Engineer: The target is thioredoxin, with this sequence: MPILQVVDSSFEAEVIKSDRIVLVDFWAHWCGPCRMIAPVVNEIANEYQNVIKVVKVDTDSNPAIAAEYGIRSIPTIMIFKNGTRVDTVIGAVPKSTLINTLDKYL

The starting design is a 91-residue minibinder: NSLSEEEKVRRLLAYLRELYRRVKERLGGDAPPYSEEALREIARLIVKAYASGLPERKAEKIILIVFRSMGADDEEAREALRFVVRLARGQ

A model of the two together, with the target as the first chain:
Amino acid sequence: MPILQVVDSSFEAEVIKSDRIVLVDFWAHWCGPCRMIAPVVNEIANEYQNVIKVVKVDTDSNPAIAAEYGIRSIPTIMIFKNGTRVDTVIGAVPKSTLINTLDKYL
Amino acid sequence: NSLSEEEKVRRLLAYLRELYRRVKERLGGDAPPYSEEALREIARLIVKAYASGLPERKAEKIILIVFRSMGADDEEAREALRFVVRLARGQ
Repeated sequence: MPILQVVDSSFEAEVIKSDRIVLVDFWAHWCGPCRMIAPVVNEIANEYQNVIKVVKVDTDSNPAIAAEYGIRSIPTIMIFKNGTRVDTVIGAVPKSTLINTLDKYL
Repeated sequence: NSLSEEEKVRRLLAYLRELYRRVKERLGGDAPPYSEEALREIARLIVKAYASGLPERKAEKIILIVFRSMGADDEEAREALRFVVRLARGQ
């Protein structure tokens, strides 16, 4: 299942109004660690495809979202539940860290 | 502004190498991994952002995210930004 690229104009519909928990991956092309965690994020998207929604936001192309949520560095993973940010993971962390964090809200 | 874009890239890359060396010294194995090729890509990105006429305030926000993502602390990131601004102005 391909991971949806979300932009400034679609973030409300795809993340805030989602009925499912949404994992948001904030990234950019120049970010080596972002590319390192991309396979891990893809694995989680596949393993949880009927439980959560996974999206990506390119911070270079979508500065409004990055500013609104106070992104200071990337990669940053945010977890949204019922339209509200419930958790933030900063940096290229192991898969187990992301899963343990995500499981808190399921 | 007398410096070519290629000369700006060269000078910024040298700065990034030294900055990243200090980050690795401080953070060790916790330093975000950035290859030499990634540092060159970052240098070109930053120089292009200023050359393209992006508003200075917006360029500065993006550039701070870049430096922090490399592992720079707030003081290092602001110092690096000052270097970039001077470089963009040919100073």

Where do they meet?

Analyst: The site includes the target's stretch from His29 to Met36, around its active site, and two neighbouring patches, Thr59 to Ala67 and Ile71 to Ile74. Every structure and binding outcome here is computed, and none is measured.

Engineer: The first mutant has A38D, L45S and R68G. In the binder, Ala38 has no steady contact, Leu45 rests on target Trp30, and Arg68 lies against target Arg72. Is binding preserved?

Analyst: Preserved and greatly improved, by prediction, so this becomes the parent sequence for further changes. Asp38 forms a salt bridge with target Arg35, Ser45 and Gly68 only graze the target, and binder Lys58 now meets target Pro63. The new charge pair and relief of arginine repulsion probably help, though no change is isolated.

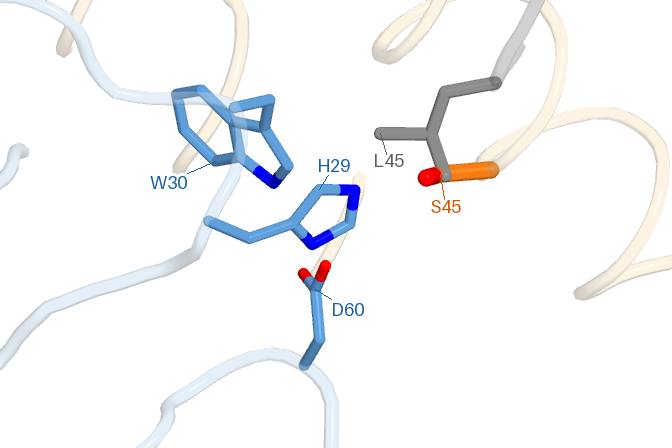
L45S near target His29, Trp30 and Asp60, with the old side chain gray, the new one orange and target residues blue. Dashes in these pictures mark polar contacts in a single prediction; only those that persist from model to model count as bonds in the text.

Engineer: Binder Glu41 touches target His29 and Trp30. Binder Ser69 touches target Trp30 and Ser73 and hydrogen-bonds to the Ile74 backbone. Do E41Q and S69Y favour binding or disfavour it?

Analyst: They strongly disfavour it in the prediction, which finds no reliable binding arrangement. Tyrosine may be too large for the serine's space, although E41Q could contribute.

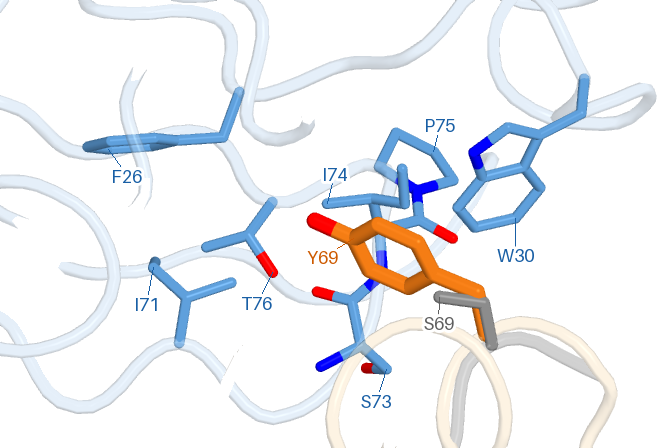
S69Y overlaid on the parent pose, near target Trp30, Ser73 and Ile74.

Engineer: Binder Tyr34 lies against target Trp30, Cys31 and Pro33, and Glu41 against target His29 and Trp30. Are Y34H and E41L tolerated without loss of affinity?

Analyst: No, predicted affinity falls. His34 loses target Trp30 and Leu41 loses target His29, so thinner coverage of that loop may be responsible.

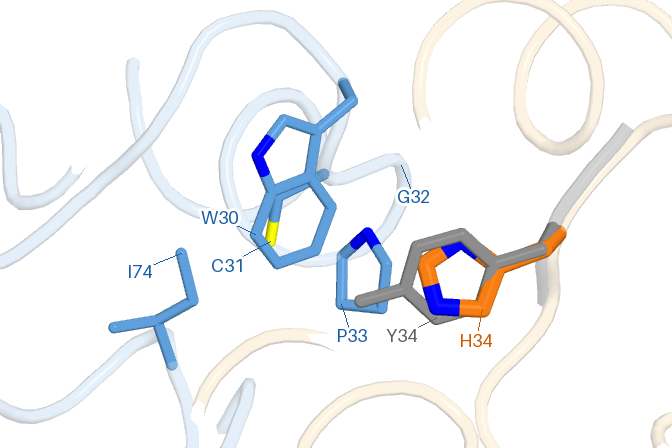
Y34H beside target Trp30, Cys31 and Pro33.

Engineer: Binder Ile65 contacts target Ile71 and Ile74, next to where Ser69 bonds to the target backbone. What happens with I65W and S69Q?

Analyst: Predicted binding decreases sharply, and no convincing complex forms. Both side chains grow, which suggests crowding.

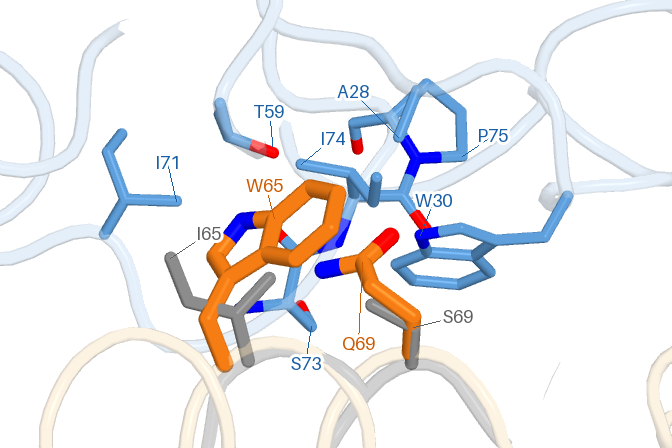
I65W and S69Q overlaid on the parent pose, near target Trp30, Ile71 and Ile74.

Engineer: D38L replaces the aspartate paired with target Arg35. Is that a gain, a loss or neutral?

Analyst: A large predicted loss, leaving the binder's placement uncertain. Leucine cannot form the salt bridge, so this single change points to that pair as an anchor.

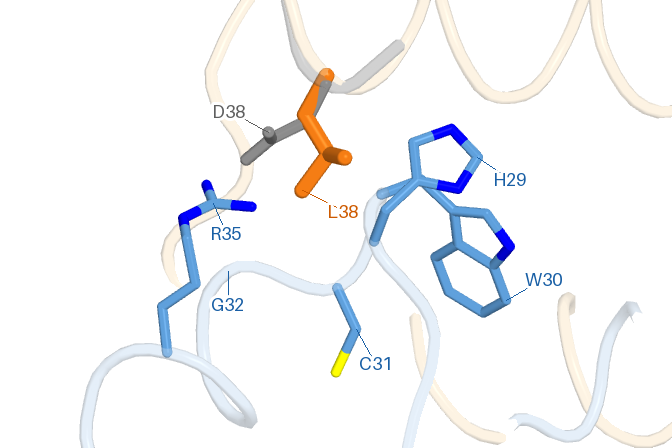
D38L overlaid on the parent pose, near target Trp30 and Arg35.

Engineer: Binder Glu41 touches target His29 and Trp30, Lys58 target Pro63, and Ile65 target Ile71 and Ile74. Is binding preserved with E41L, K58R and I65L?

Analyst: No, it's predicted to be reduced. Arg58 keeps target Pro63, but Leu41 loses target His29, and Leu65 trades target Ile74 for Thr59, Arg72 and Ser73. Either lost contact might matter.

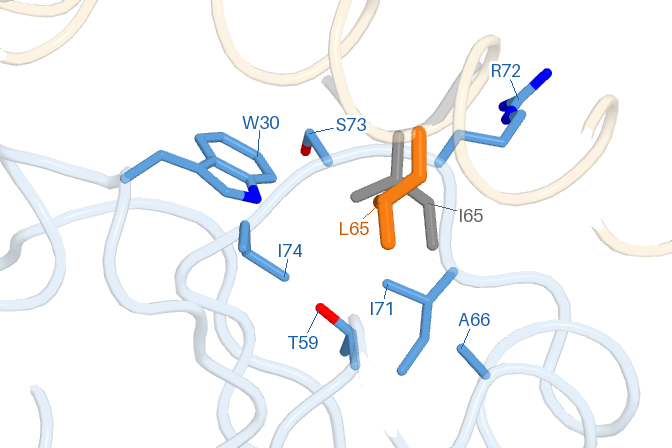
I65L among target Thr59, Ile71, Arg72, Ser73 and Ile74.

Engineer: S69R alone replaces the serine beside target Trp30, Ser73 and Ile74. Does it favour binding or disfavour it?

Analyst: It heavily disfavours modelled binding, with no dependable fit. Arginine probably cannot occupy the space where a small hydroxyl reaches the target backbone, consistent with the tyrosine and glutamine mutants.

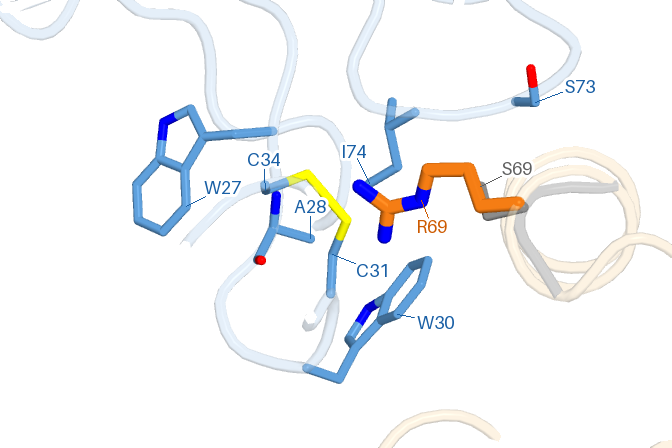
S69R overlaid on the parent pose, near target Trp30, Ser73 and Ile74.

Engineer: The binder's Pro33 touches the target's Pro33, and Tyr34 covers target Trp30, Cys31 and Pro33. Binder Lys61 contacts target Ala66 and Ala67 and hydrogen-bonds to the Ile71 backbone. Are P33E, Y34L and K61G tolerated?

Analyst: No, much of the predicted affinity is lost. Glu33 hardly reaches the target, Leu34 keeps only target Pro33, and Gly61 has no steady contact. Reduced packing at both patches is a likely cause, and glycine may also weaken its helix.

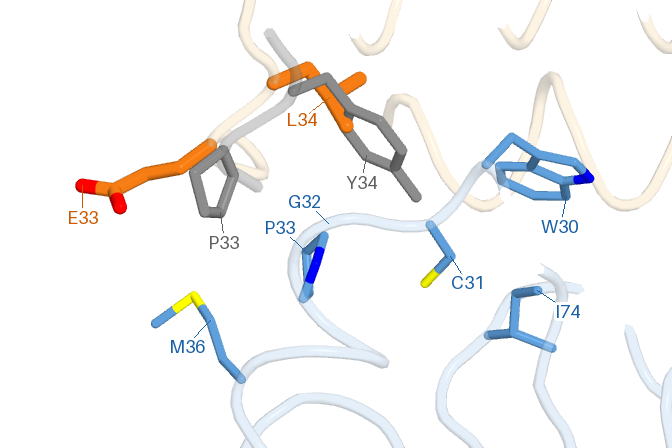
Y34L and P33E near target Trp30, Cys31, Pro33 and Met36.

Engineer: Binder Ser45 grazes target His29, Trp30 and Asp60, while Val66 touches target Trp30. What happens with S45F and V66A?

Analyst: Predicted binding stays about level, and the parent sequence is kept. Phe45 rests against target Trp30 and Asp60, and Ala66 still reaches the tryptophan. These positions seem adaptable, though the changes could offset each other.

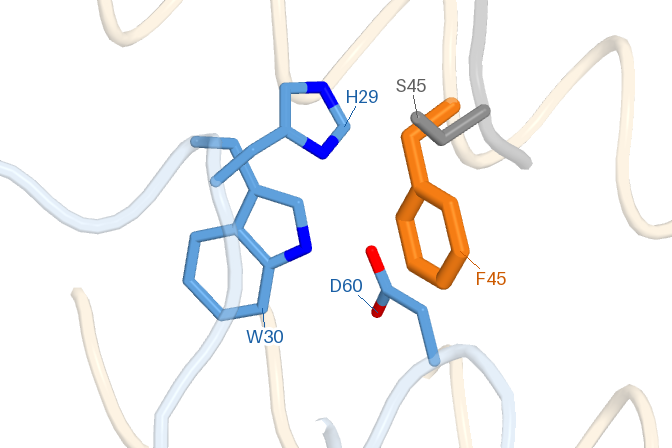
S45F beside target His29, Trp30 and Asp60.

Engineer: Binder Ile42 sits against target Trp30. Is I42E a gain, a loss or neutral?

Analyst: A large computed loss, with no trustworthy arrangement of the chains. Burying a carboxylate against the tryptophan ring probably costs too much.

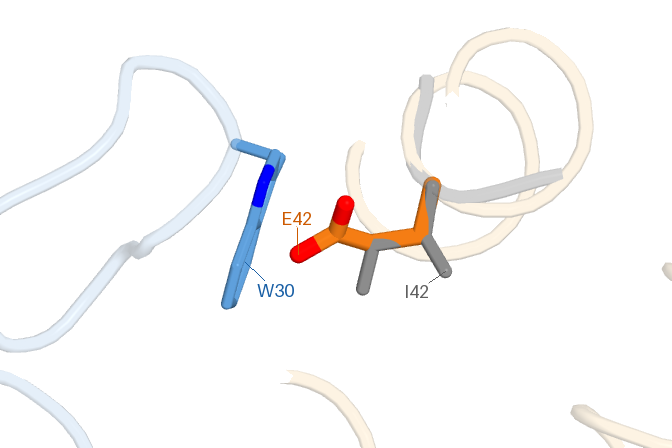
I42E overlaid on the parent pose, beside target Trp30.

Engineer: Y34E removes the ring covering target Trp30, Cys31 and Pro33. Is binding preserved?

Analyst: No, predicted binding is greatly reduced, and the binder finds no clear placement. A charged side chain seems a poor substitute for a ring on this largely nonpolar patch.

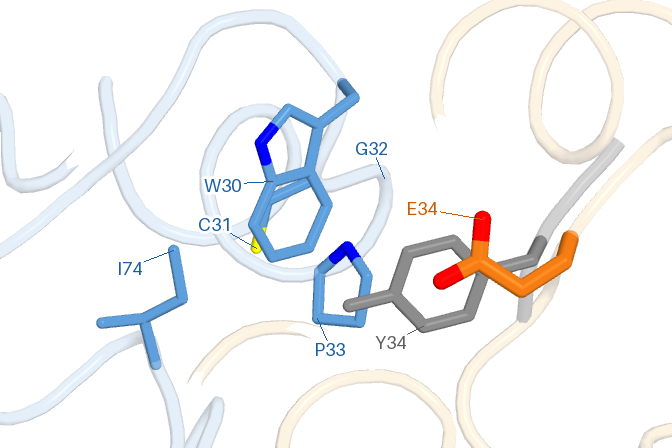
Y34E overlaid on the parent pose, near target Trp30, Cys31 and Pro33.

Engineer: Ile63, in the binder's third helix, has no steady target contact. Does I63A favour binding or disfavour it?

Analyst: It favours predicted binding, and this mutant becomes the parent sequence. Ala63 has no steady contact either, so the contacts don't explain the gain.

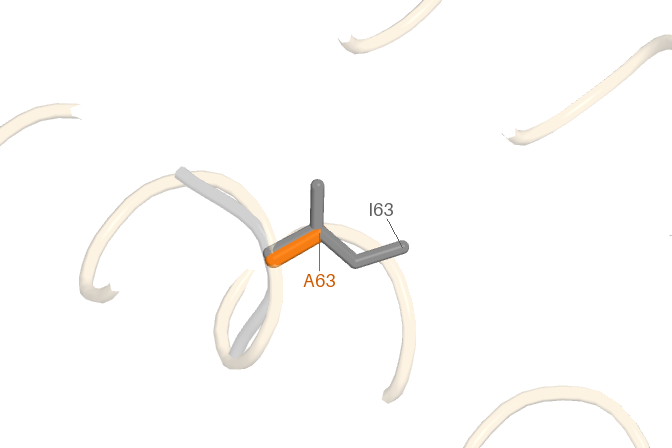
I63A, with no target residue close enough to draw.

Engineer: Binder Lys58 touches target Pro63, and Ile65 now meets target Thr59, Ile71, Ser73 and Ile74. Are K58E and I65M tolerated?

Analyst: No, computed affinity drops steeply. Glu58 only brushes target Ala64 and Ala67, and Met65 swaps target Ile74 for Arg72. The binder gains some packing through Asp38 and Leu54, but Glu41 and Lys61 lose their hydrogen bonds to target His29 and Ile71, respectively. The interface appears to shift, and either change could be the cause.

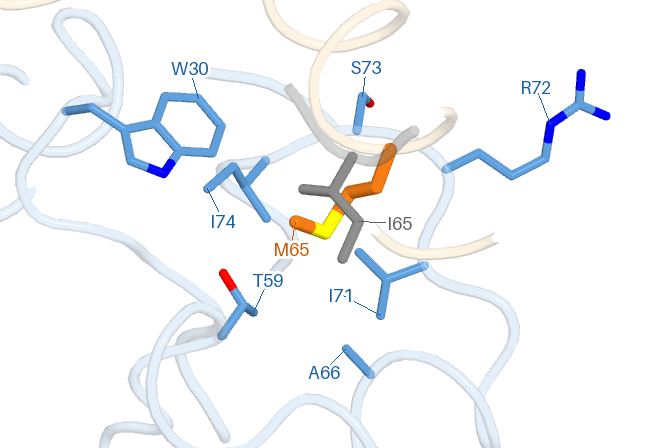
I65M among target Thr59, Ile71, Arg72, Ser73 and Ile74.

Engineer: Binder Glu41 hydrogen-bonds to target His29, Ile42 touches target Trp30, and Ile65 meets the patch around target Ile71. What happens with E41Y, I42M and I65L?

Analyst: Modelled binding roughly stays put, so the parent sequence stands. Tyr41 contacts target His29 and Trp30 without the hydrogen bond, Met42 keeps target Trp30, and Leu65 adds target Arg72 while retaining Ile74. Binder Lys61 loses target Ala66 and its backbone bond, so gains and losses may balance.

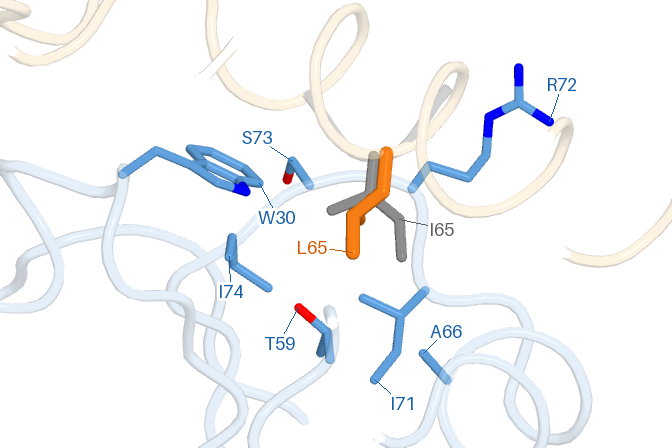
I65L near target Thr59, Ile71, Arg72 and Ile74.

Engineer: Binder Ile42 touches target Trp30, and Lys61 contacts target Ala66, Ala67 and the Ile71 backbone. Is I42M with K61V a gain, a loss or neutral?

Analyst: A predicted gain, and both changes enter the parent sequence. Met42 stays on target Trp30, while Val61 gives up the backbone bond and settles against target Pro63 and Ala67. Binder Asp74 loses its salt bridge to target Arg72. Better nonpolar packing may outweigh those losses, but neither change can take sole credit.

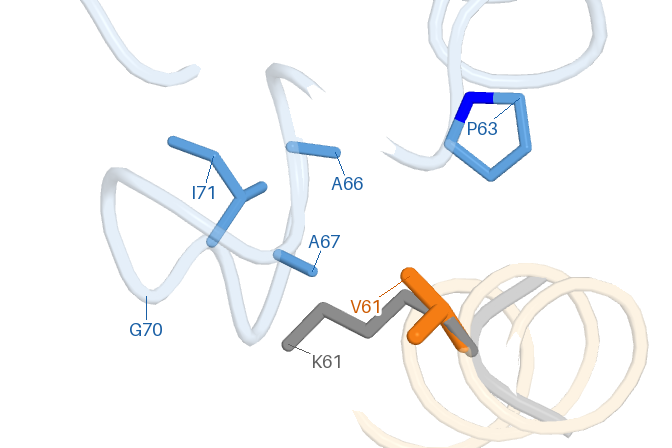
K61V near target Pro63, Ala66, Ala67 and Ile71.

Engineer: In this parent sequence, Tyr34 still covers target Trp30, Cys31 and Pro33, and Glu41 meets target His29 and Trp30. Is binding preserved with Y34H and E41L here?

Analyst: Yes, essentially preserved in the prediction, though the pair isn't carried forward. His34 again loses target Trp30, and Leu41 target His29. However, binder Asp38 gains a hydrogen bond to the target's Gly32 backbone, and binder Asp74 regains target Arg72. That may explain why the same changes cost less in this background.

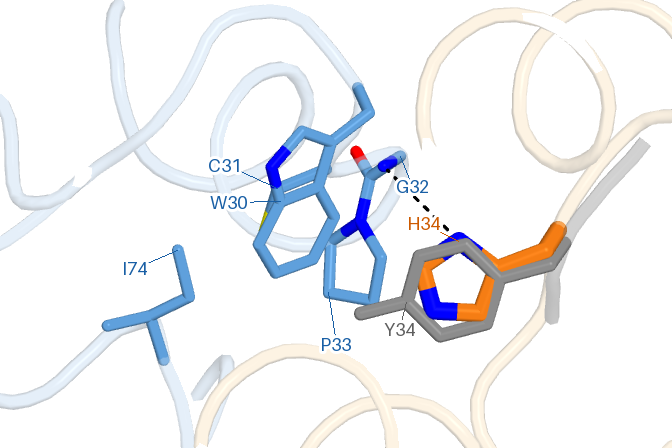
Y34H near target Trp30, Cys31, Gly32 and Pro33.

Engineer: Binder Met42 lies on target Trp30. Does M42V favour binding or disfavour it?

Analyst: It disfavours predicted binding. Val42 still touches the tryptophan, but its shorter side chain probably covers the ring less well.

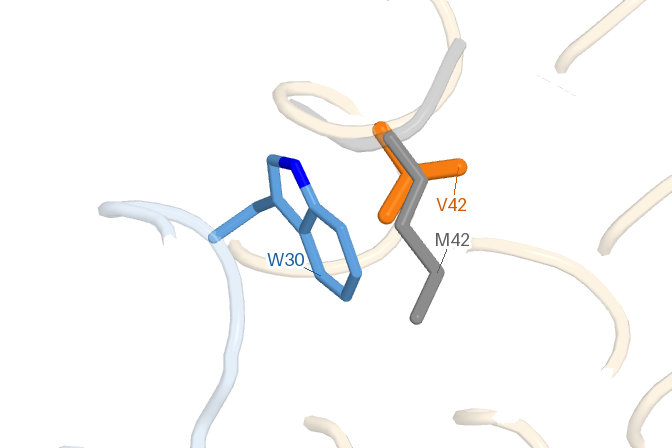
M42V beside target Trp30.

Engineer: Binder Lys58 touches target Pro63, and Ile62 touches target Asp60 and Pro63. Are K58R and I62V tolerated?

Analyst: Yes, with predicted affinity about unchanged, and the parent sequence stays. Arg58 keeps target Pro63 and adds Ala64, while Val62 keeps both contacts. These conservative changes seem to maintain the fit.

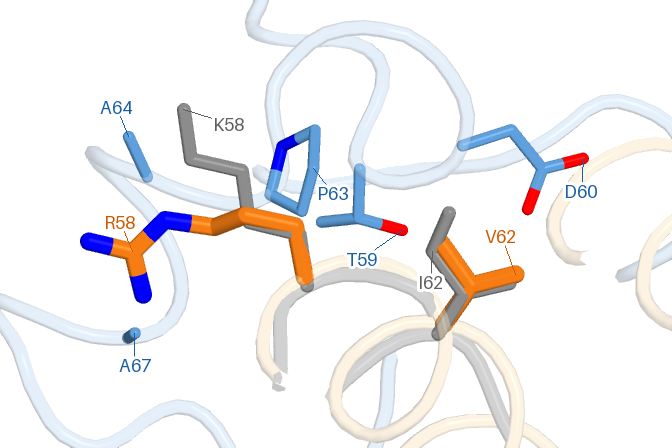
I62V and K58R near target Asp60, Pro63 and Ala64.

Engineer: Y34K and E41F replace the ring on target Trp30, Cys31 and Pro33 and the glutamate bonded to target His29. What happens to binding?

Analyst: It is predicted to decrease greatly. Lys34 only skims target Pro33, Phe41 keeps just target Trp30, and the binder's Pro33 loses its contact. Given Y34E, losing the ring is the likelier cause, though E41F may add to it.

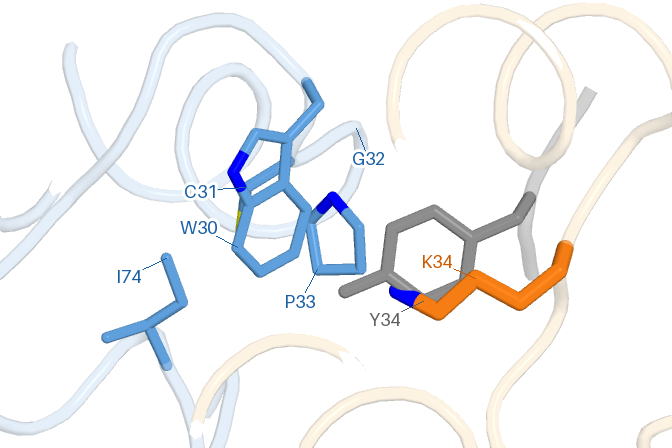
Y34K near target Trp30, Cys31 and Pro33.

Engineer: Which design comes out best overall?

Analyst: The one carrying A38D, I42M, L45S, K61V, I63A and R68G. Its predicted binding is far better than the start's, and its interface is confidently modelled.

Its sequence is: NSLSEEEKVRRLLAYLRELYRRVKERLGGDAPPYSEEDLREMARSIVKAYASGLPERKAEVIALIVFGSMGADDEEAREALRFVVRLARGQ

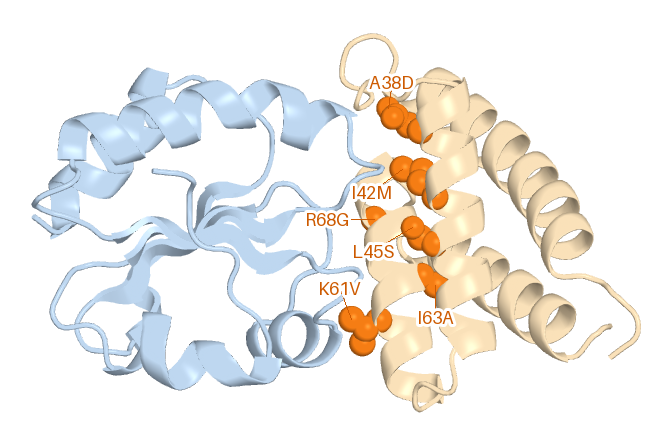
The final complex, with the target pale blue, the binder pale orange and side chains that differ from the start as orange spheres.

Engineer: What does this target want from a binder?

Analyst: The predictions favour surrounding target Trp30 with nonpolar packing, including an aromatic ring at binder position 34 and methionine or isoleucine at 42. They also favour two polar anchors, Asp38 paired with target Arg35 and a small Ser69 bonded to the target's Ile74 backbone.

In the binder's third helix, Lys58, Val61 and Ile62 cover target Pro63, and Ile65 reaches target Ile71 and Ile74. Binder Glu41 and Ser45 hydrogen-bond to target His29 and Asp60, respectively, though both positions accept substitutes in some combinations.

The predictions argue against glutamate or lysine at binder position 34, leucine at 38, glutamate or valine at 42, and bulk at 69. With less certainty, because those changes come in groups, they also discourage an acid at 58 and a positive charge at 68, facing target Arg72.